# Shaping a nanobody against a TusA-related sulfurtransferase

This site poses a mixed chemical problem: acidic side chains lie among hydrophobic ones, beside a strand whose backbone offers hydrogen bonds. A binder has to accommodate all three. The target is a TusA-related sulfurtransferase from Aquificota, possibly one domain of it, and the binder is a 125-residue nanobody. All structures and binding outcomes here are computed, not measured.

Target sequence: MAENLENINPDIVHDATGTYCPIPITELAKVVKQAKTGQIIELQADDEGAIQDVPAWCETTGNEYLGYIDEDGLLRFFVRKTQE

Starting nanobody: QVQLVESGGGLVQAGGSLRLACIASGRTISDYAVAWFRQAPGKEREFVAAITWRRGRPYYGESVKGRFTISRDNAKNTVYLQMNRLKPEDTAVYFCAAAEYLPFKGVPSDDDIFWGQGTQVTVSS

The predicted pose of the binder on its target:
Amino acid sequence: MAENLENINPDIVHDATGTYCPIPITELAKVVKQAKTGQIIELQADDEGAIQDVPAWCETTGNEYLGYIDEDGLLRFFVRKTQE
Amino acid sequence: QVQLVESGGGLVQAGGSLRLACIASGRTISDYAVAWFRQAPGKEREFVAAITWRRGRPYYGESVKGRFTISRDNAKNTVYLQMNRLKPEDTAVYFCAAAEYLPFKGVPSDDDIFWGQGTQVTVSS
């Protein structure tokens, strides 16, 4: 069931725009490592590869993927840290 | 690594304006997200405003939205906080912080976050 992403109030925002694979994922991993369990991270990117890569990273690592919003090429991904 | 110095604080009457500066040295300010936090006596430090790393997208706390403006001047290696229509409730020590990311809730606890020393803002009625 997709959440209403427009109502999500992230705890952390990270700007990975202007980068390409694997940098958005590498930076997401750093941010999630530093976040507290239960916090929501908004990762911002403009590399279309992230559309596939972010949910895949979440599945592999056991973190919750909430979805993304595309604002005219600004991709805003929402991830909840569920890993201890 | 990066050193941050706040300036521009002072005493101002309610309804007035102040412009705070967060001046960076050692590293380029555009290599960081930058945020302003404030702490009133007896209260916890609270988020005021932030500007994201690469695109420089601004974000504001609800209590300051519409009154405060954050901006970045890369040529001067400085992030500014323009504070308009100041209220006595805005009285606090204002701190800038720099990191690759910044939380918009609570106070960051990451060891990679760089803090300035703070500047006092006092708004009299």

Numbering runs sequentially along each chain rather than by an antibody scheme. Replacements are always in the binder, and each trial modifies the reference, meaning the best design so far.

## The loops along the target strand

At the start, binder CDR2 (including positions 52–59) lies around target D15, D46 and E71. CDR3 (including 100–105) follows target residues 9–14 and reaches a neighbouring helix.

Problem 1. What do G56D in CDR2 and L102V in CDR3 do?

Solution. They are predicted to weaken binding greatly, leaving no reliable pose. Binder G56 only grazes target D15, and L102 skims target D11, I12 and V13. An aspartate near D15 could be repelled, but neither replacement is tested alone.

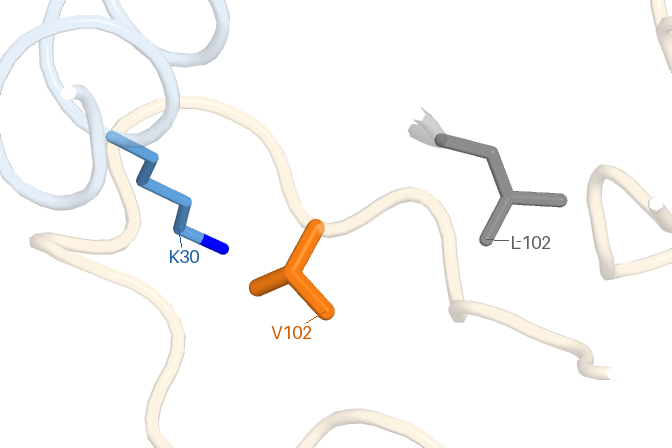
L102V overlaid on the reference pose near target K30, with the old side chain gray, the new one orange and target residues blue. Each close-up shows one of several predicted models, with close polar atoms joined by dashes; the text counts only contacts that most of the models share.

Problem 2. How does CDR3 respond to E100R, Y101P and F104I?

Solution. Predicted binding weakens sharply, and the complex cannot be placed with confidence. In the reference, binder Y101 rests against target I12, H14, V31 and Q34, while the backbones of E100 and F104 hydrogen-bond to target H14 and D11. Proline removes a large ring and restricts the backbone, which may disturb this arrangement.

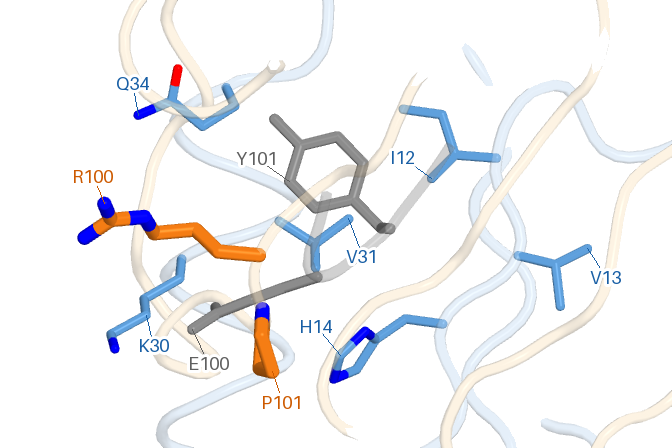
Y101P and E100R overlaid on the reference pose beside target I12, H14, V31 and Q34.

Problem 3. What about just E100R and Y101P?

Solution. Again the pair is predicted to weaken binding greatly, with no dependable pose. F104I is therefore not needed for the loss, though the other two replacements remain unseparated.

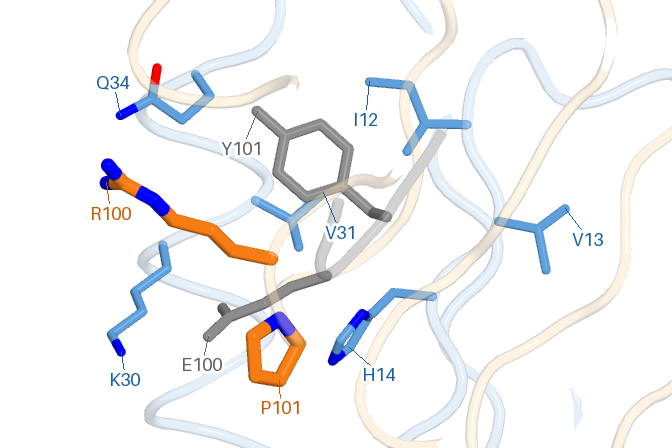
Y101P and E100R overlaid on the reference pose near target V13, H14, K30 and V31.

Problem 4. What follows from R55Y, E100R and P103F?

Solution. This set is predicted to strengthen binding and becomes the reference. Binder Y55 gives up arginine's salt bridge with target D46 but keeps a backbone hydrogen bond to target D15 and packing against T17 and L74, a surface that could suit a ring. R100 retains the backbone bond to target H14, and F103 hardly reaches the target.

Elsewhere, binder Y59 gains contacts with target V13 and E42, while binder F104 loses its backbone bond to target D11. No single replacement can take the credit.

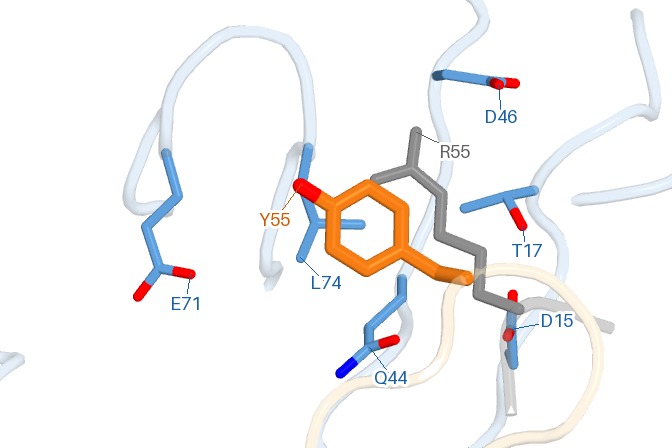
R55Y among target D15, T17, D46 and L74.

## Polar contacts and neighbouring packing

Problem 5. What is the effect of R57K, Y59S and L102V?

Solution. A large weakening is predicted, and no trustworthy pose emerges. In the reference, binder R57 forms a salt bridge with target E71, Y59 hydrogen-bonds to target E42 and Q44, and L102 pairs backbones with target V13. Serine keeps a hydroxyl but probably lacks tyrosine's reach.

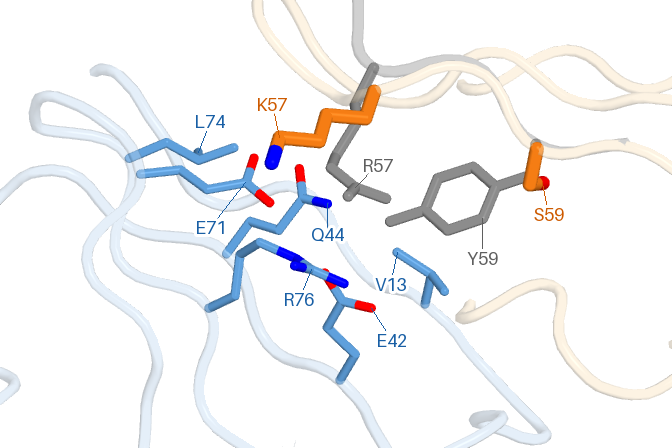
R57K and Y59S overlaid on the reference pose near target E42, Q44, E71 and R76.

Problem 6. How do R54K, Y55L and Y101R fare?

Solution. They are predicted to weaken binding severely, leaving the pose uncertain. Binder R54 in the reference hydrogen-bonds to target D15 and T17, Y55 covers target T17 and L74, and Y101 lies against target I12, H14 and Q34. Removing both rings and adding charge beside I12 may be costly.

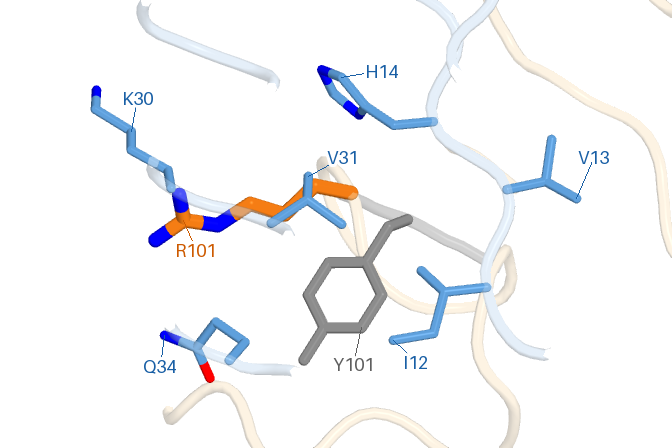
Y101R overlaid on the reference pose beside target I12, H14, V31 and Q34.

Problem 7. What happens with R100Q and L102I?

Solution. Predicted binding strengthens, and both replacements enter the reference. Binder Q100 loses the backbone hydrogen bond to target H14, while I102 keeps its backbone pairing with target V13 but loses the packing there. These contacts do not explain the gain.

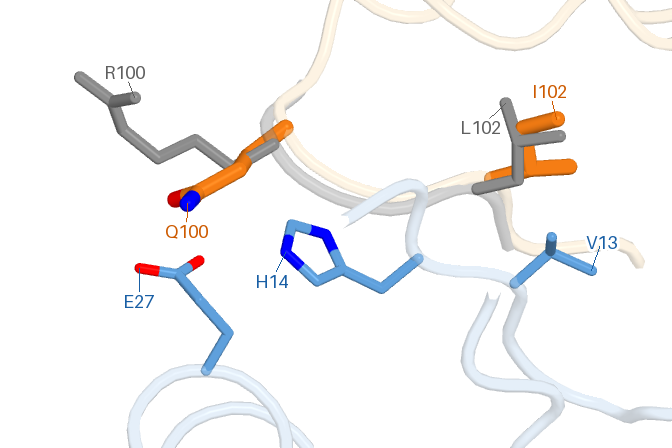
L102I and R100Q near target V13, H14 and E27.

Problem 8. What do Y59F and Y101M change?

Solution. The pair is predicted to weaken binding greatly. Binder F59 still touches target V13 but, without a hydroxyl, loses the hydrogen bonds to target E42 and Q44. M101 preserves packing on target I12, H14 and V31 and adds Q34. The missing hydroxyl is thus the likelier cause, although it is not isolated.

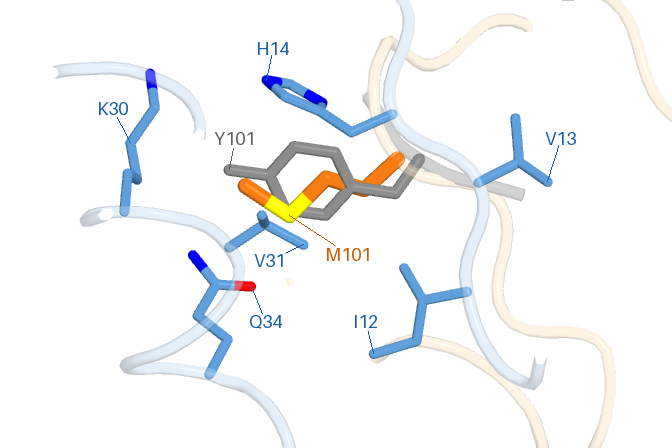
Y101M against target I12, H14, V31 and Q34.

Problem 9. How do T52S and I102M compare with the reference?

Solution. They are predicted to weaken binding. Binder S52 keeps threonine's hydrogen bond and packing with target D15, and M102 keeps the backbone pairing with target V13 while adding packing. The contacts offer no explanation, though both replacements remove a β-branch and might loosen the loops.

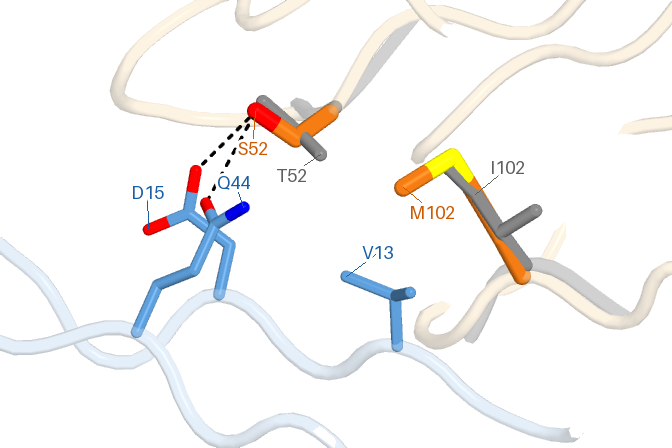
I102M and T52S near target V13, D15 and Q44.

Problem 10. What results from R54S, Y101F and I102M?

Solution. Predicted binding weakens markedly. Binder S54 still hydrogen-bonds to target D15 and T17. However, F101 retains only target H14, losing I12 and V31, and M102 no longer pairs with target V13. Binder T52 and Y55 also lose hydrogen bonds to D15, suggesting that both loops shift.

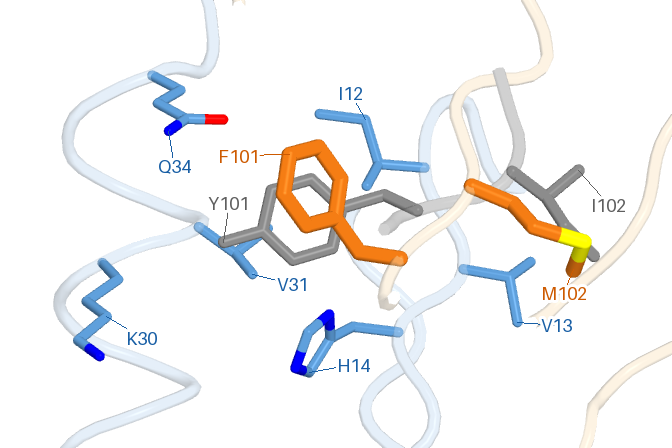
Y101F and I102M near target I12, V13, H14 and V31.

Problem 11. What about Y55M and F103H?

Solution. Together they are predicted to weaken binding greatly. Binder M55 keeps the contacts with target D15 and L74 and adds T17, while H103 still lies against target I12. Lost contacts cannot account for this. Methionine's flexibility or histidine's polarity might contribute.

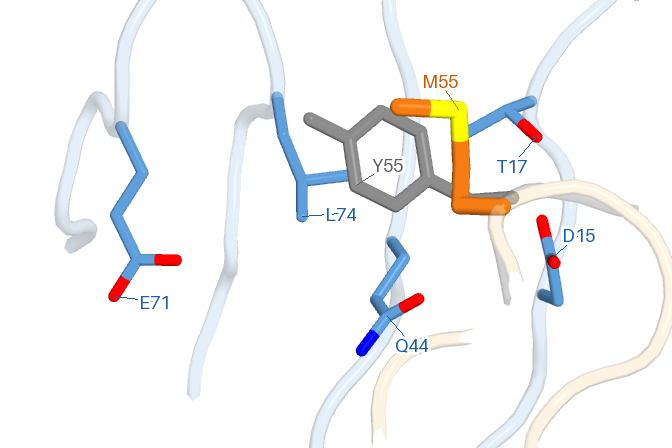
Y55M among target D15, T17, Q44 and L74.

## The helix face and the acidic patch

Problem 12. What do Y101P and F104I do in the present reference?

Solution. They are predicted to strengthen binding and are carried forward. Binder P101 covers target I12, H14 and V31, as tyrosine does. I104 gives up packing on target V13 but gains a backbone hydrogen bond with target D11. In CDR2, R54 trades hydrogen bonds for packing on target T17 and G18.

Both replacements also appear in trial 2, but binder positions 55, 100, 102 and 103 now differ. Proline may stiffen the loop usefully only in suitable surroundings.

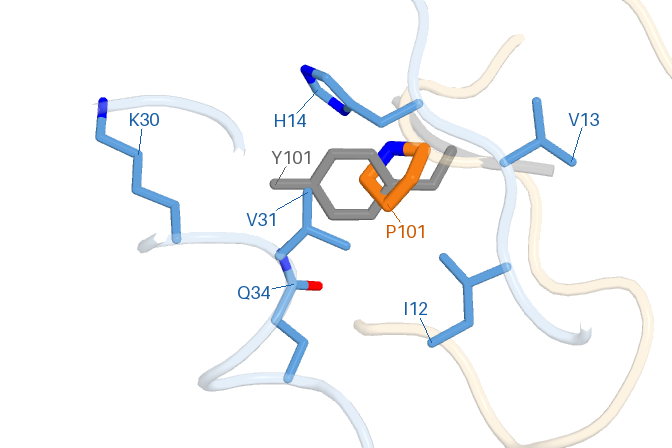
Y101P against target I12, H14 and V31.

Problem 13. How does the design respond to Y55R and Q100E?

Solution. A large weakening of binding is predicted. Binder Y55 in this reference packs against target T17, D46 and L74 and hydrogen-bonds to D46. Arginine makes a salt bridge with D46 but packs only on L74. E100 keeps a bond to the backbone of target D15 and gains one to H14, yet its negative charge may be unwelcome in this acidic area.

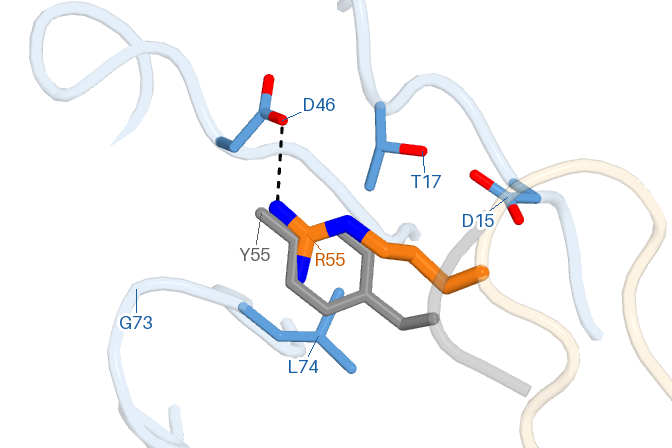
Y55R near target T17, D46 and L74.

Problem 14. What is the outcome of R57N, P101F and K105V?

Solution. They are predicted to weaken binding substantially. Binder N57 loses the salt bridge with target E71 and the packing on R76. F101 leaves target I12 and reaches toward K30 and Q34. V105 keeps its backbone pairing with target D11 but loses the bond to Q39. Any of these could contribute.

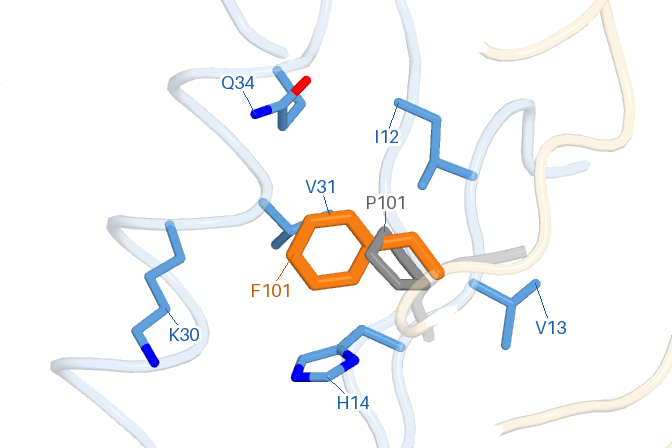
P101F near target I12, H14, K30, V31 and Q34.

Problem 15. What happens with Y55R, P101F and I102L?

Solution. Predicted binding again weakens greatly. Binder R55 forms its salt bridge with target D46 but leaves T17, and L102 keeps the pairing with target V13. F101 loses target I12, as in trials 10 and 14, which suggests that phenylalanine sits poorly here, although it is never introduced alone.

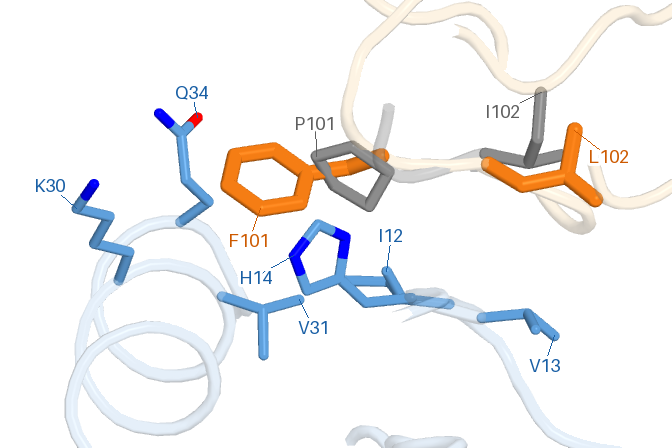
P101F and I102L near target I12, V13, H14, K30 and V31.

Problem 16. What do Q100R, I102L and I113V bring?

Solution. This combination is predicted to strengthen binding and becomes the reference. Binder R100 keeps the packing on target H14 and the bond to the D15 backbone, and adds a salt bridge with target E27. L102 preserves the pairing with target V13, while position 113 makes no lasting contact before or after.

The new salt bridge is a plausible source of the gain. R100 does not form it in trial 4, which may explain why the reverse exchange is tolerated in trial 7.

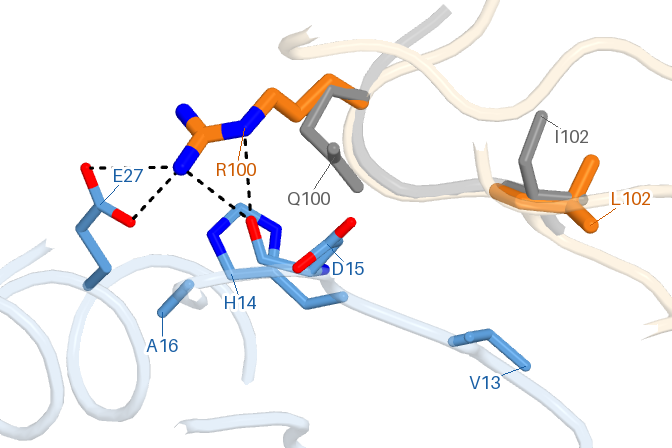
Q100R and I102L near target V13, H14, D15 and E27.

Problem 17. How do Y55R and F103P fare?

Solution. They are predicted to weaken binding greatly. Binder R55 contacts target D15, T17, D46 and L74, but P103 gives up phenylalanine's packing on target I12 and Q34. Binder R100 also loses its bonds to target D15 and E27. Y55, F103 or both may therefore support the arrangement that lets R100 engage.

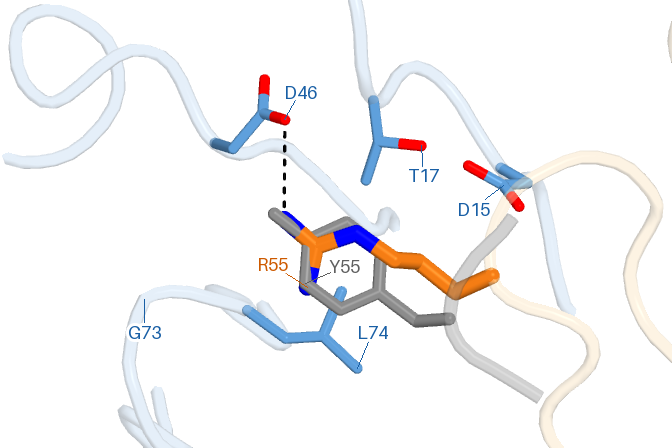
Y55R among target D15, T17, D46 and L74.

## The whole interface

The best design comes from trial 16. It has a confidently modelled interface and is predicted to bind far more strongly than the start, from which it differs by R55Y, E100R, Y101P, P103F, F104I and I113V.

Final nanobody: QVQLVESGGGLVQAGGSLRLACIASGRTISDYAVAWFRQAPGKEREFVAAITWRYGRPYYGESVKGRFTISRDNAKNTVYLQMNRLKPEDTAVYFCAAARPLFIKGVPSDDDVFWGQGTQVTVSS

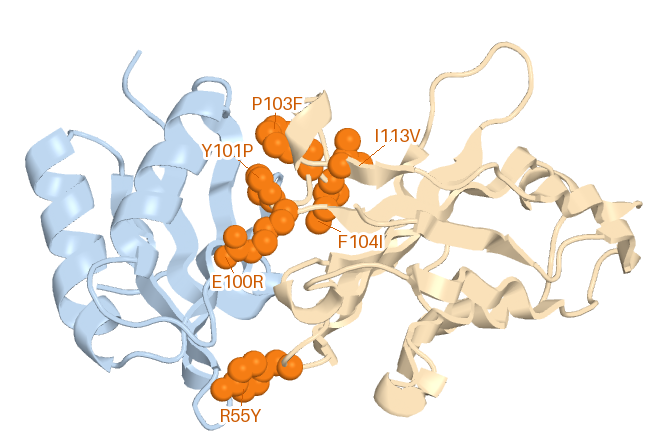
The final complex, with the target pale blue, the binder pale orange and side chains that differ from the start as orange spheres.

In CDR2, the predictions favor tyrosine at 55, covering target T17 and L74 while hydrogen-bonding to D46, and tyrosine at 59, whose hydroxyl reaches target E42 and Q44. They also favor keeping R54 against target T17 and R57 paired with target E71.

In CDR3, they favor arginine at 100 when it can reach target E27, compact proline at 101 against target I12, H14 and V31, and phenylalanine at 103 over target I12 and Q34. Binder L102, I104 and K105 supply backbone pairing with target V13 and D11, with leucine or isoleucine both acceptable at 102.

The predictions argue against arginine at 55 despite its salt bridge, losing the tyrosine at 59, phenylalanine at 101 and valine at 102. Every trial changes several residues, so these preferences are inferences about combinations: proline at 101, in particular, is favored only in designs that also carry Y55 and F103.